Student: A tryptophan sits in a short helix at this target's binding site, with a long loop just beyond. The target is a biotin-protein ligase N-terminal domain-containing protein from the Terrabacteria group.

Its sequence: MTGPLALVYRGPAAKPAGCAEAVAGLLRGSPRGFDVRFVGPREQLRLTGDVLTTAAVYAQPGGGTLERGYRRMKRHREEIRSYVAAGGRYLGFCLGGYLAGATPGFALLPGDTDRYIATPGATVGSDGDTIVEVRWRGRRRYLYFQDGAKFLLRPDAHDVDIVARYRGGEIAALAAPFGAGRVAVVGPHPEATPDWYAACGLVDPDGPDADLGHDLVEAVLA

The starting minibinder: MFRFFRDREERRRYERYLDEFWEYGQEQHREFMEANPDNPDAYEEFQEWFKPEARRFRRERLGE

Folding the sequences together gives this model.
């Protein structure tokens, strides 16, 4: 008995090593019982429209810069958009959140992205690994963070589930419809594992945030 | 950060380090916050103070 298929991108747009595996770990821990498989240019499963149609969710992990990530991913733009428009579910973490925007990106969001650290008054102003404060469904939480997105909504956006905001009110995570499917994105890293914290000398006051990552998974599946 | 292990003993040593670091970090955070009540920037100040302590802790436990 296998659960619903969750596909996680693994490849050049999910570097350094560990980015894709952390997202896969989060999904494997979900009560939904996902069968989690990697998809990418060096994987048994290649990222194609036909492969995507078999997935209950497609997840885009963190990685490098938006420019470099999109250069690697732009050839998949139309297949990813078609998948979500036809009922698919896109889940984006950090870089994967940026990639859901429009300039550049897959244009899945009812808006766009920008760098949170460049925001006047941002609580984090450096691109180094750190911990950021958010209000996750109104409750204060701390999340692993490295140069993650804030999300910007067009005035005509509708049916948006605003999942989290940074301290200043900027959107840190959301879920929204796209065609017959849904997109959910998060700027920080709820998928981060204890070794990420230890490697950077970080202490998260509320510990690993898998519960928040699972809440985002539920938001994309709604 | 993804880490490869040569054998089971190396993995156990690293996993013990992670548990010990977690406990150490939580204790240091608690003590710092108790010493800095009502400071809205206390967490950020703690992290800057704690980074060199975290590096020392790692060297002592892993020799790195």
């Amino acid at each position: 008995m296998t659960g619903p298929l969750a596909l996680v991108y693994r490849g050049p747009a999910a570097k350094p090593a560990g980015c894709a595996e952390a997202v896969a770990g989060l999904l494997r821990g979900s009560p939904r019982g996902f069968d989690v498989r990697f998809v990418g240019p060096r994987e048994q499963l290649r990222l194609t429209g036909d492969v995507l149609t078999t997935a209950a969710v497609y997840a885009q992990p963190g990685g490098g810069t938006l420019e470099r990530g999109y250069r690697r991913m732009k050839r998949h733009r139309e297949e990813i958009r078609s998948y979500v428009a036809a009922g698919g579910r896109y889940l984006g973490f950090c870089l994967g959140g940026y990639l859901a925007g429009a300039t550049p990106g897959f244009a899945l969001l009812p808006g766009d992205t920008d760098r949170y650290i460049a925001t006047p008054g941002a609580t984090v102003g450096s691109d180094g690994d750190t911990i950021v404060e958010v209000r996750w469904r109104g409750r204060r939480r701390y999340l692993y963070f490295q140069d993650g997105a804030k999300f910007l909504l067009r005035p005509d956006a509708h049916d948006v589930d605003i999942v989290a905001r940074y301290r200043g009110g900027e959107i840190a995570a959301l879920a929204a419809p796209f065609g017959a499917g849904r997109v959910a994105v998060v700027g920080p890293h709820p998928e981060a594992t204890p070794d990420w914290y230890a490697a950077c000398g970080l202490v998260d006051p509320d510990g690993p945030d898998a519960d928040l990552g699972h809440d985002l998974v539920e938001a994309v599946l709604a | 950060m993804f880490r490869f292990f040569r054998d089971r003993e190396e993995r156990r040593r690293y996993e013990r380090y992670l548990d010990e670091f977690w406990e150490y970090g939580q204790e240091q955070h608690r003590e710092f916050m108790e010493a800095n009540p009502d400071n809205p920037d206390a967490y950020e100040e703690f992290q800057e103070w704690f980074k060199p302590e975290a590096r020392r802790f790692r060297r002592e436990r892993l020799g790195e």

How do they meet?

Tutor: Two binder helices lie against the target's helix P194 to C200, which includes that tryptophan, W196, and its loop G201 to P208. All structures and changes in binding here are computed, not measured. Each variant is compared with the parent, the best design so far.

Student: What does K51Q do in the binder's second helix?

Tutor: Predicted affinity is about unchanged, so the parent stays. The lysine only grazes target D129, C200 and G201. Glutamine hydrogen-bonds to the G201 backbone, but binder F50 loses its packing there, which may offset the gain.

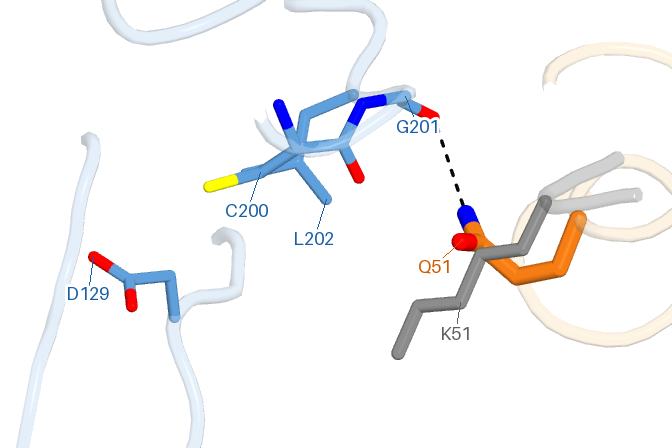
K51Q beside target D129, C200 and G201, with the old side chain gray, the new one orange and target residues blue. Here and below, any dashes link polar atoms that lie close in one sampled model; a bond that most other predictions lack is treated as absent in the text.

Student: And M1H/H29Y, at the N-terminus and in the first helix?

Tutor: Predicted affinity rises, and this becomes the parent. Histidine packs against target D195 and W196, which methionine only brushed. Y29 keeps the contact with target P205 but gives up V203, while binder F21 gains target L202. Either edit could be responsible.

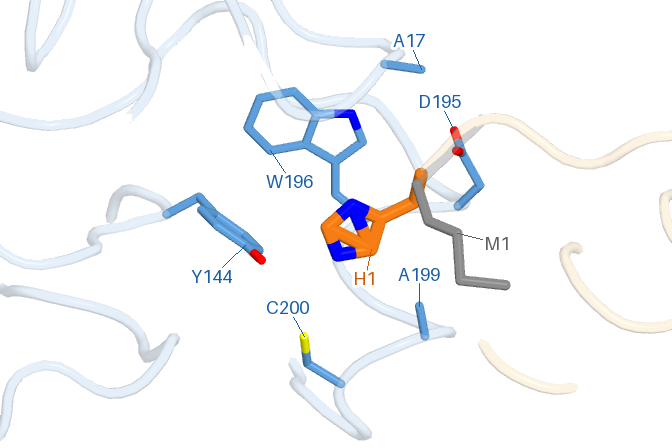
M1H with target A17, Y144, D195 and W196.

Student: What about W22L/F50N, one in each helix?

Tutor: Predicted affinity falls, and both edits are dropped. W22 rested on target Y197, G207 and P208, and F50 on G201 and V203. The smaller replacements hardly reach the target. Lost nonpolar packing is a plausible cause, though this pair cannot show which position matters.

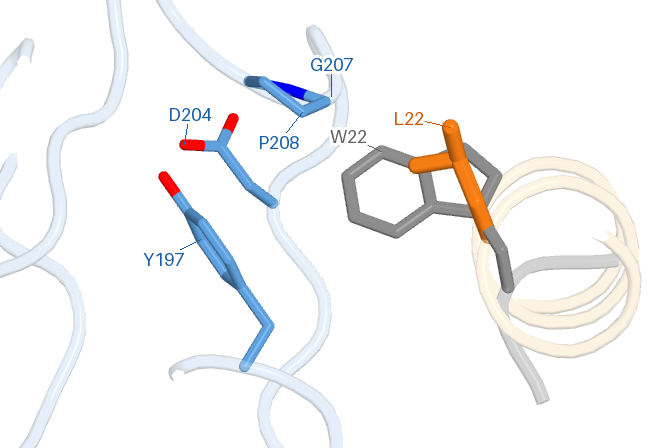
W22L near target Y197, G207 and P208.

Student: F21Y adds a hydroxyl in the first helix. What happens?

Tutor: It raises predicted affinity and is carried forward. The ring still lies on target A198 and G201, now reaches Y197, and trades packing on L202 for a hydrogen bond to its backbone. Tyrosine seems suited to this junction of helix and loop, offering a flat face to small residues and a polar tip to exposed backbone.

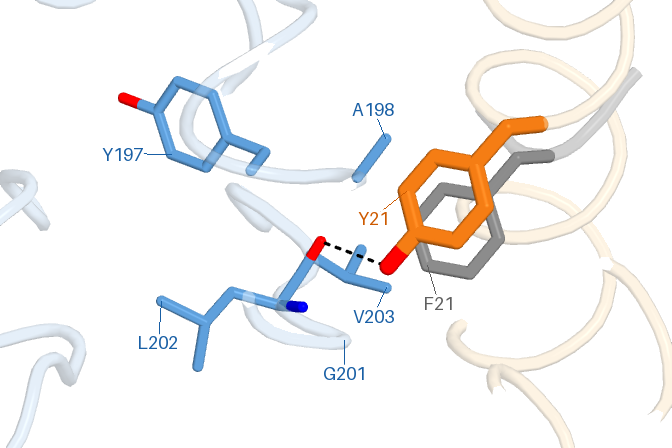
F21Y with target Y197, A198, G201 and L202.

Student: And Y17Q, one helical turn earlier?

Tutor: Predicted affinity falls sharply, so Y17 stays. Its ring covered target A198, whereas glutamine finds no lasting contact. Binder H1 also loses a hydrogen bond to target Y144, and binder E44 comes near the like-charged target E133. The ring probably both buries the alanine's methyl group and helps seat the binder.

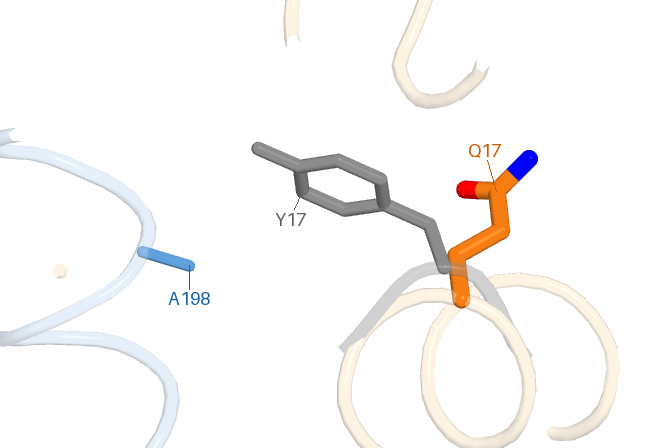
Y17Q opposite target A198.

Student: How does Q47L/F50V fare in the second helix?

Tutor: Predicted affinity holds steady, and the parent is kept. Q47 packed on target L202 and hydrogen-bonded to the V203 backbone; leucine leans on I131 instead. V50 keeps V203 but loses G201. Elsewhere, binder Y14 gains packing and a hydrogen bond with target D195, so losses and gains may balance.

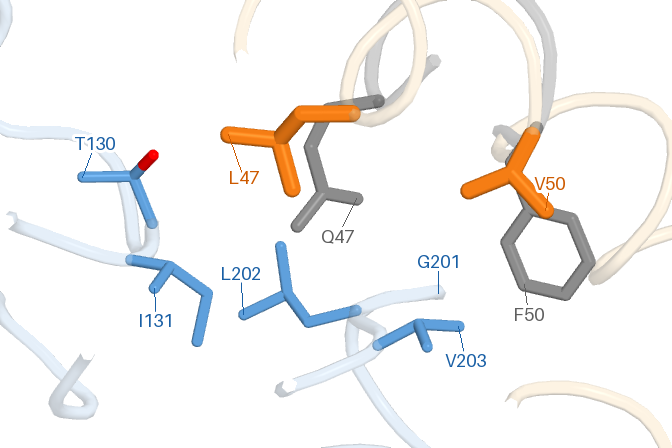
Q47L/F50V with target I131, G201, L202 and V203.

Student: What comes of W22Q/Y43V, again one in each helix?

Tutor: Predicted affinity rises, giving a new parent. Q22 leaves target Y197 and G207 and only skims P208. V43 keeps target Y142 but loses I131, P205 and the tyrosine's hydrogen bond to the V203 backbone. Binder Y21 swaps packing on Y197 for L202, and E44 nears target E133. These contacts, mostly losses, do not explain the improvement.

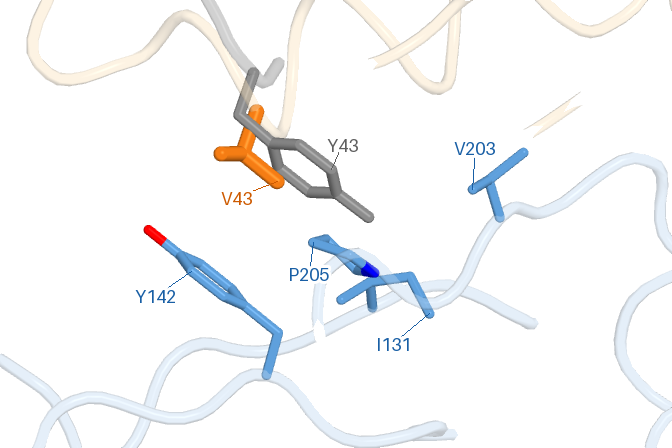
Y43V with target I131, Y142, V203 and P205.

Student: And H1M/Q22W, restoring two starting residues?

Tutor: There is no clear change in predicted affinity, so H1 and Q22 remain. Methionine still packs on target W196 but lacks the hydrogen bonds H1 made to Y144 and the A17 backbone. W22 spreads over target P194, Y197, D204, G207 and P208. The edits may cancel, or neither may matter much.

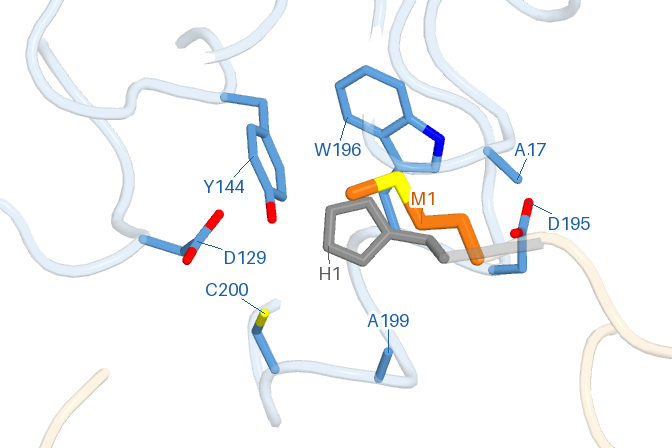
H1M with target A17, Y144 and W196.

Student: What if the first helix takes Y21R?

Tutor: Predicted affinity falls steeply, and tyrosine is retained. Arginine keeps the contact with target A198 and the hydrogen bond to the L202 backbone, but not the packing on G201 and L202. Binder A54 also leaves G201, and E44 loses its salt bridge to target R167. The hydrogen bond apparently cannot make up for the ring.

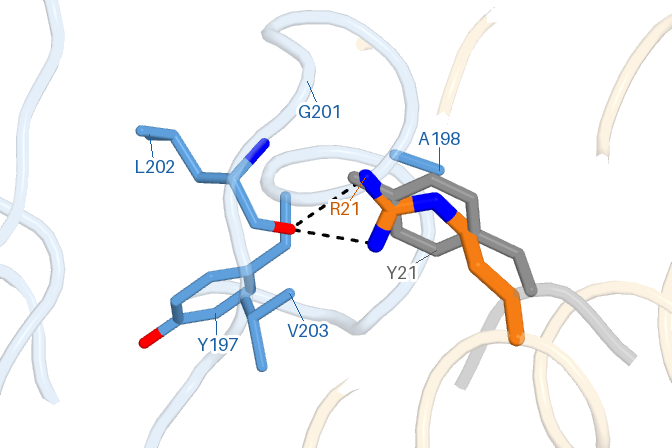
Y21R with target A198, G201 and L202.

Student: What about Q47V/F50D in the second helix?

Tutor: Predicted affinity falls a long way, and the parent stands. Q47 touched target I131 and L202 and bonded to the V203 backbone, while F50 covered V203. The variant has no reliable modelled pose, so its contacts are unknown. A charge facing nonpolar V203 could be costly, but the valine edit may contribute too.

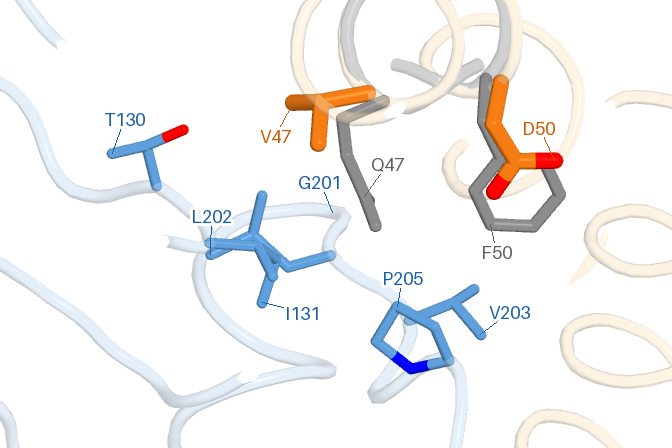
Q47V/F50D near target I131, L202 and V203.

Student: And Q22R, in the first helix?

Tutor: Predicted affinity stays level, and the edit is not kept. Glutamine scarcely met target P208, and arginine makes no persistent contact, so there seems little to lose.

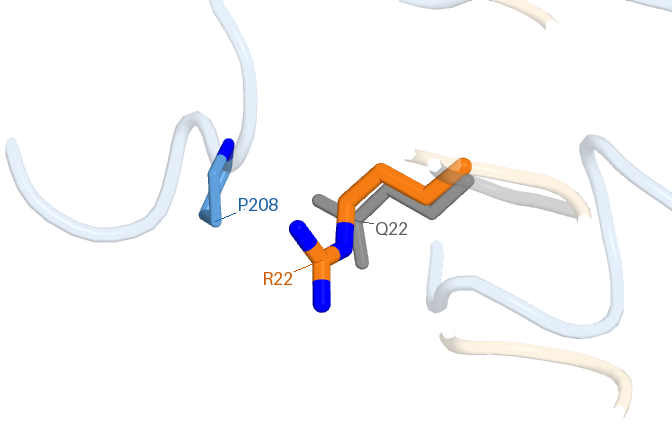
Q22R near target P208.

Student: How does Y14K/Y21M do, both in that helix?

Tutor: A large fall in predicted affinity leaves the parent in place. K14 loses the tyrosine's faint contact with target D195. M21 keeps only A198, without G201, L202 or the backbone hydrogen bond. The binder shifts, and its N-terminus loses contacts with target A17, Y144 and W196. Losing the ring at 21 is the likelier cause, though it is not isolated here.

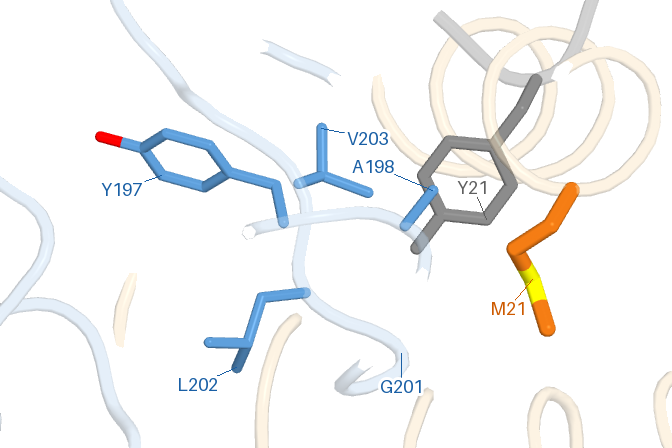
Y21M with target A198, G201 and L202.

Student: What does D41E do in the loop between the binder's helices?

Tutor: Predicted affinity barely moves, so D41 stays. Aspartate formed a salt bridge with target R167, while the longer glutamate has no stable partner. Binder E44 loses its bridge to R167 too, but also escapes E133, and L18 and Y21 gain packing. The bridges look dispensable, perhaps because water competes for such charges.

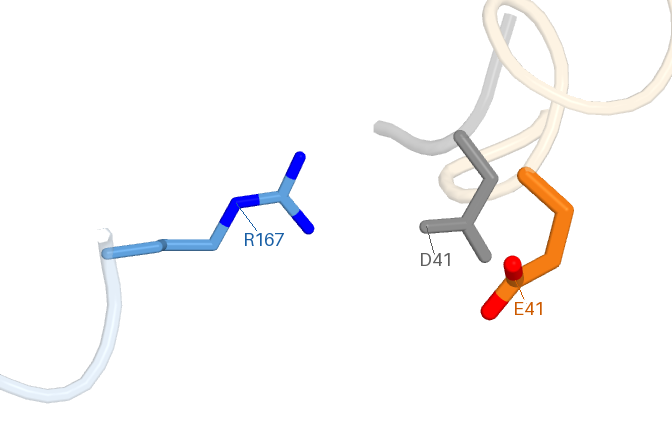
D41E near target R167.

Student: And Y21S, a hydroxyl on a short side chain?

Tutor: Predicted affinity falls heavily, and Y21 remains. Serine just brushes target A198, losing the packing on G201 and L202 and the backbone hydrogen bond. Together with arginine and methionine, this suggests the position needs a ring's breadth and reach.

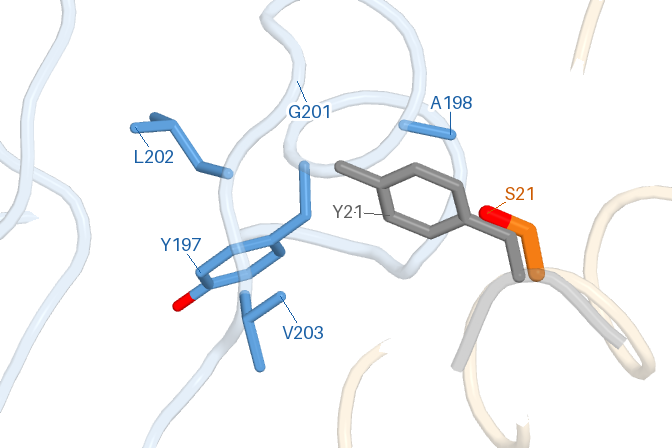
Y21S with target A198, G201 and L202.

Student: What happens with F50G in the second helix?

Tutor: Again predicted affinity falls sharply, and the edit is discarded. Phenylalanine covered target V203, but glycine has no side chain to do so and tends to weaken helices. Binder H1 also loses its bond to target Y144, and F2 its packing on A17. Nonpolar cover seems important, since valine was tolerated here while the variants with asparagine or aspartate did worse, although each of those carried a second edit.

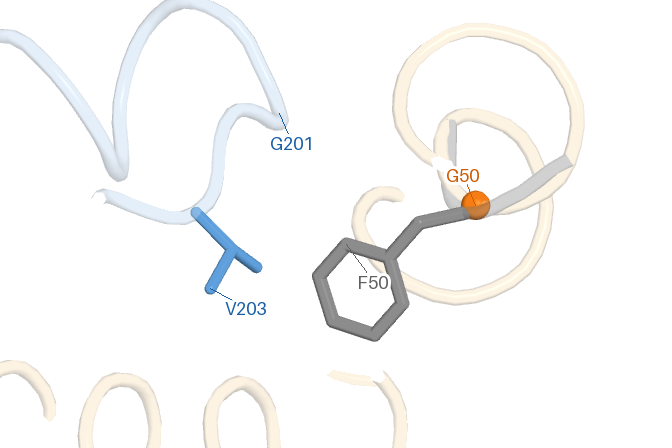
F50G near target G201 and V203.

Student: And H1R/N36H, both in binder loops?

Tutor: Predicted affinity is much the same, and neither edit is adopted. Arginine exchanges histidine's contacts with target A17, Y144 and W196 for a salt bridge to D129, possibly an even trade. Position 36 has no regular target contact with either side chain.

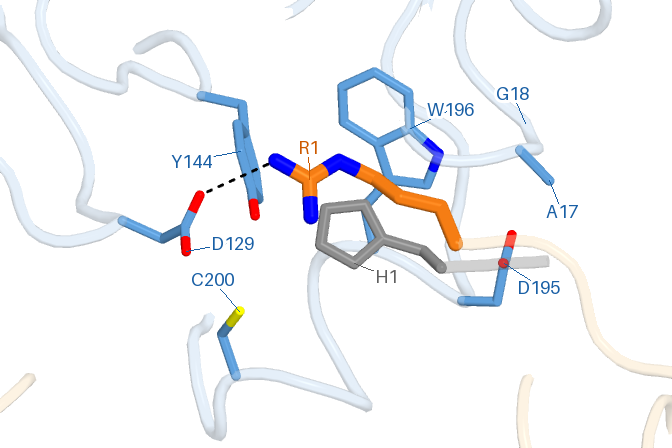
H1R with target A17, D129, Y144 and W196.

Student: Which design comes out best overall?

Tutor: The one carrying M1H/F21Y/W22Q/H29Y/Y43V. Its predicted affinity is far above the starting design's, and its interface is modelled with confidence.

Its sequence: HFRFFRDREERRRYERYLDEYQEYGQEQYREFMEANPDNPDAVEEFQEWFKPEARRFRRERLGE

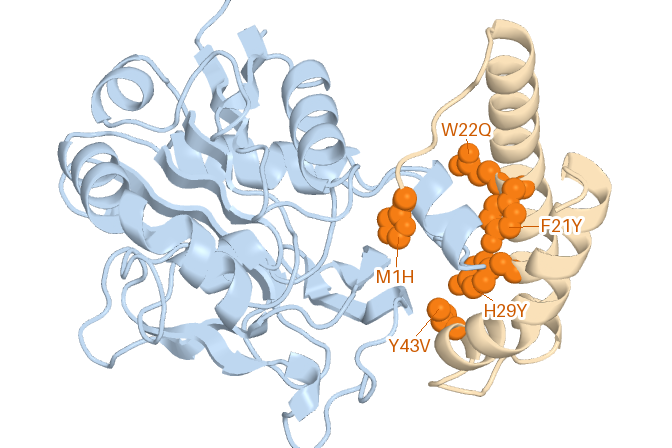
The final complex, with the target pale blue, the binder pale orange and side chains that differ from the start as orange spheres.

Student: So what does this target want from a binder?

Tutor: The predictions favor covering its small nonpolar residues and hydrogen-bonding to its exposed loop backbone. That means tyrosine at binder position 17 over target A198, and tyrosine at 21 across A198, G201 and L202, bonded to the L202 backbone. Position 50 favors a nonpolar side chain on target V203, preferably phenylalanine. Binder Q26 and Q47 bond to the backbone of target D204 and V203, though Q26 is untested and leucine at 47 is tolerated alongside V50.

Positions 1, 22 and 41 appear more forgiving, and Y29 and V43 arrive only in paired edits. The predictions argue against removing the rings at 17 or 21 and against glycine, or probably a polar side chain, at 50. Extra contacts alone do not guarantee higher predicted affinity.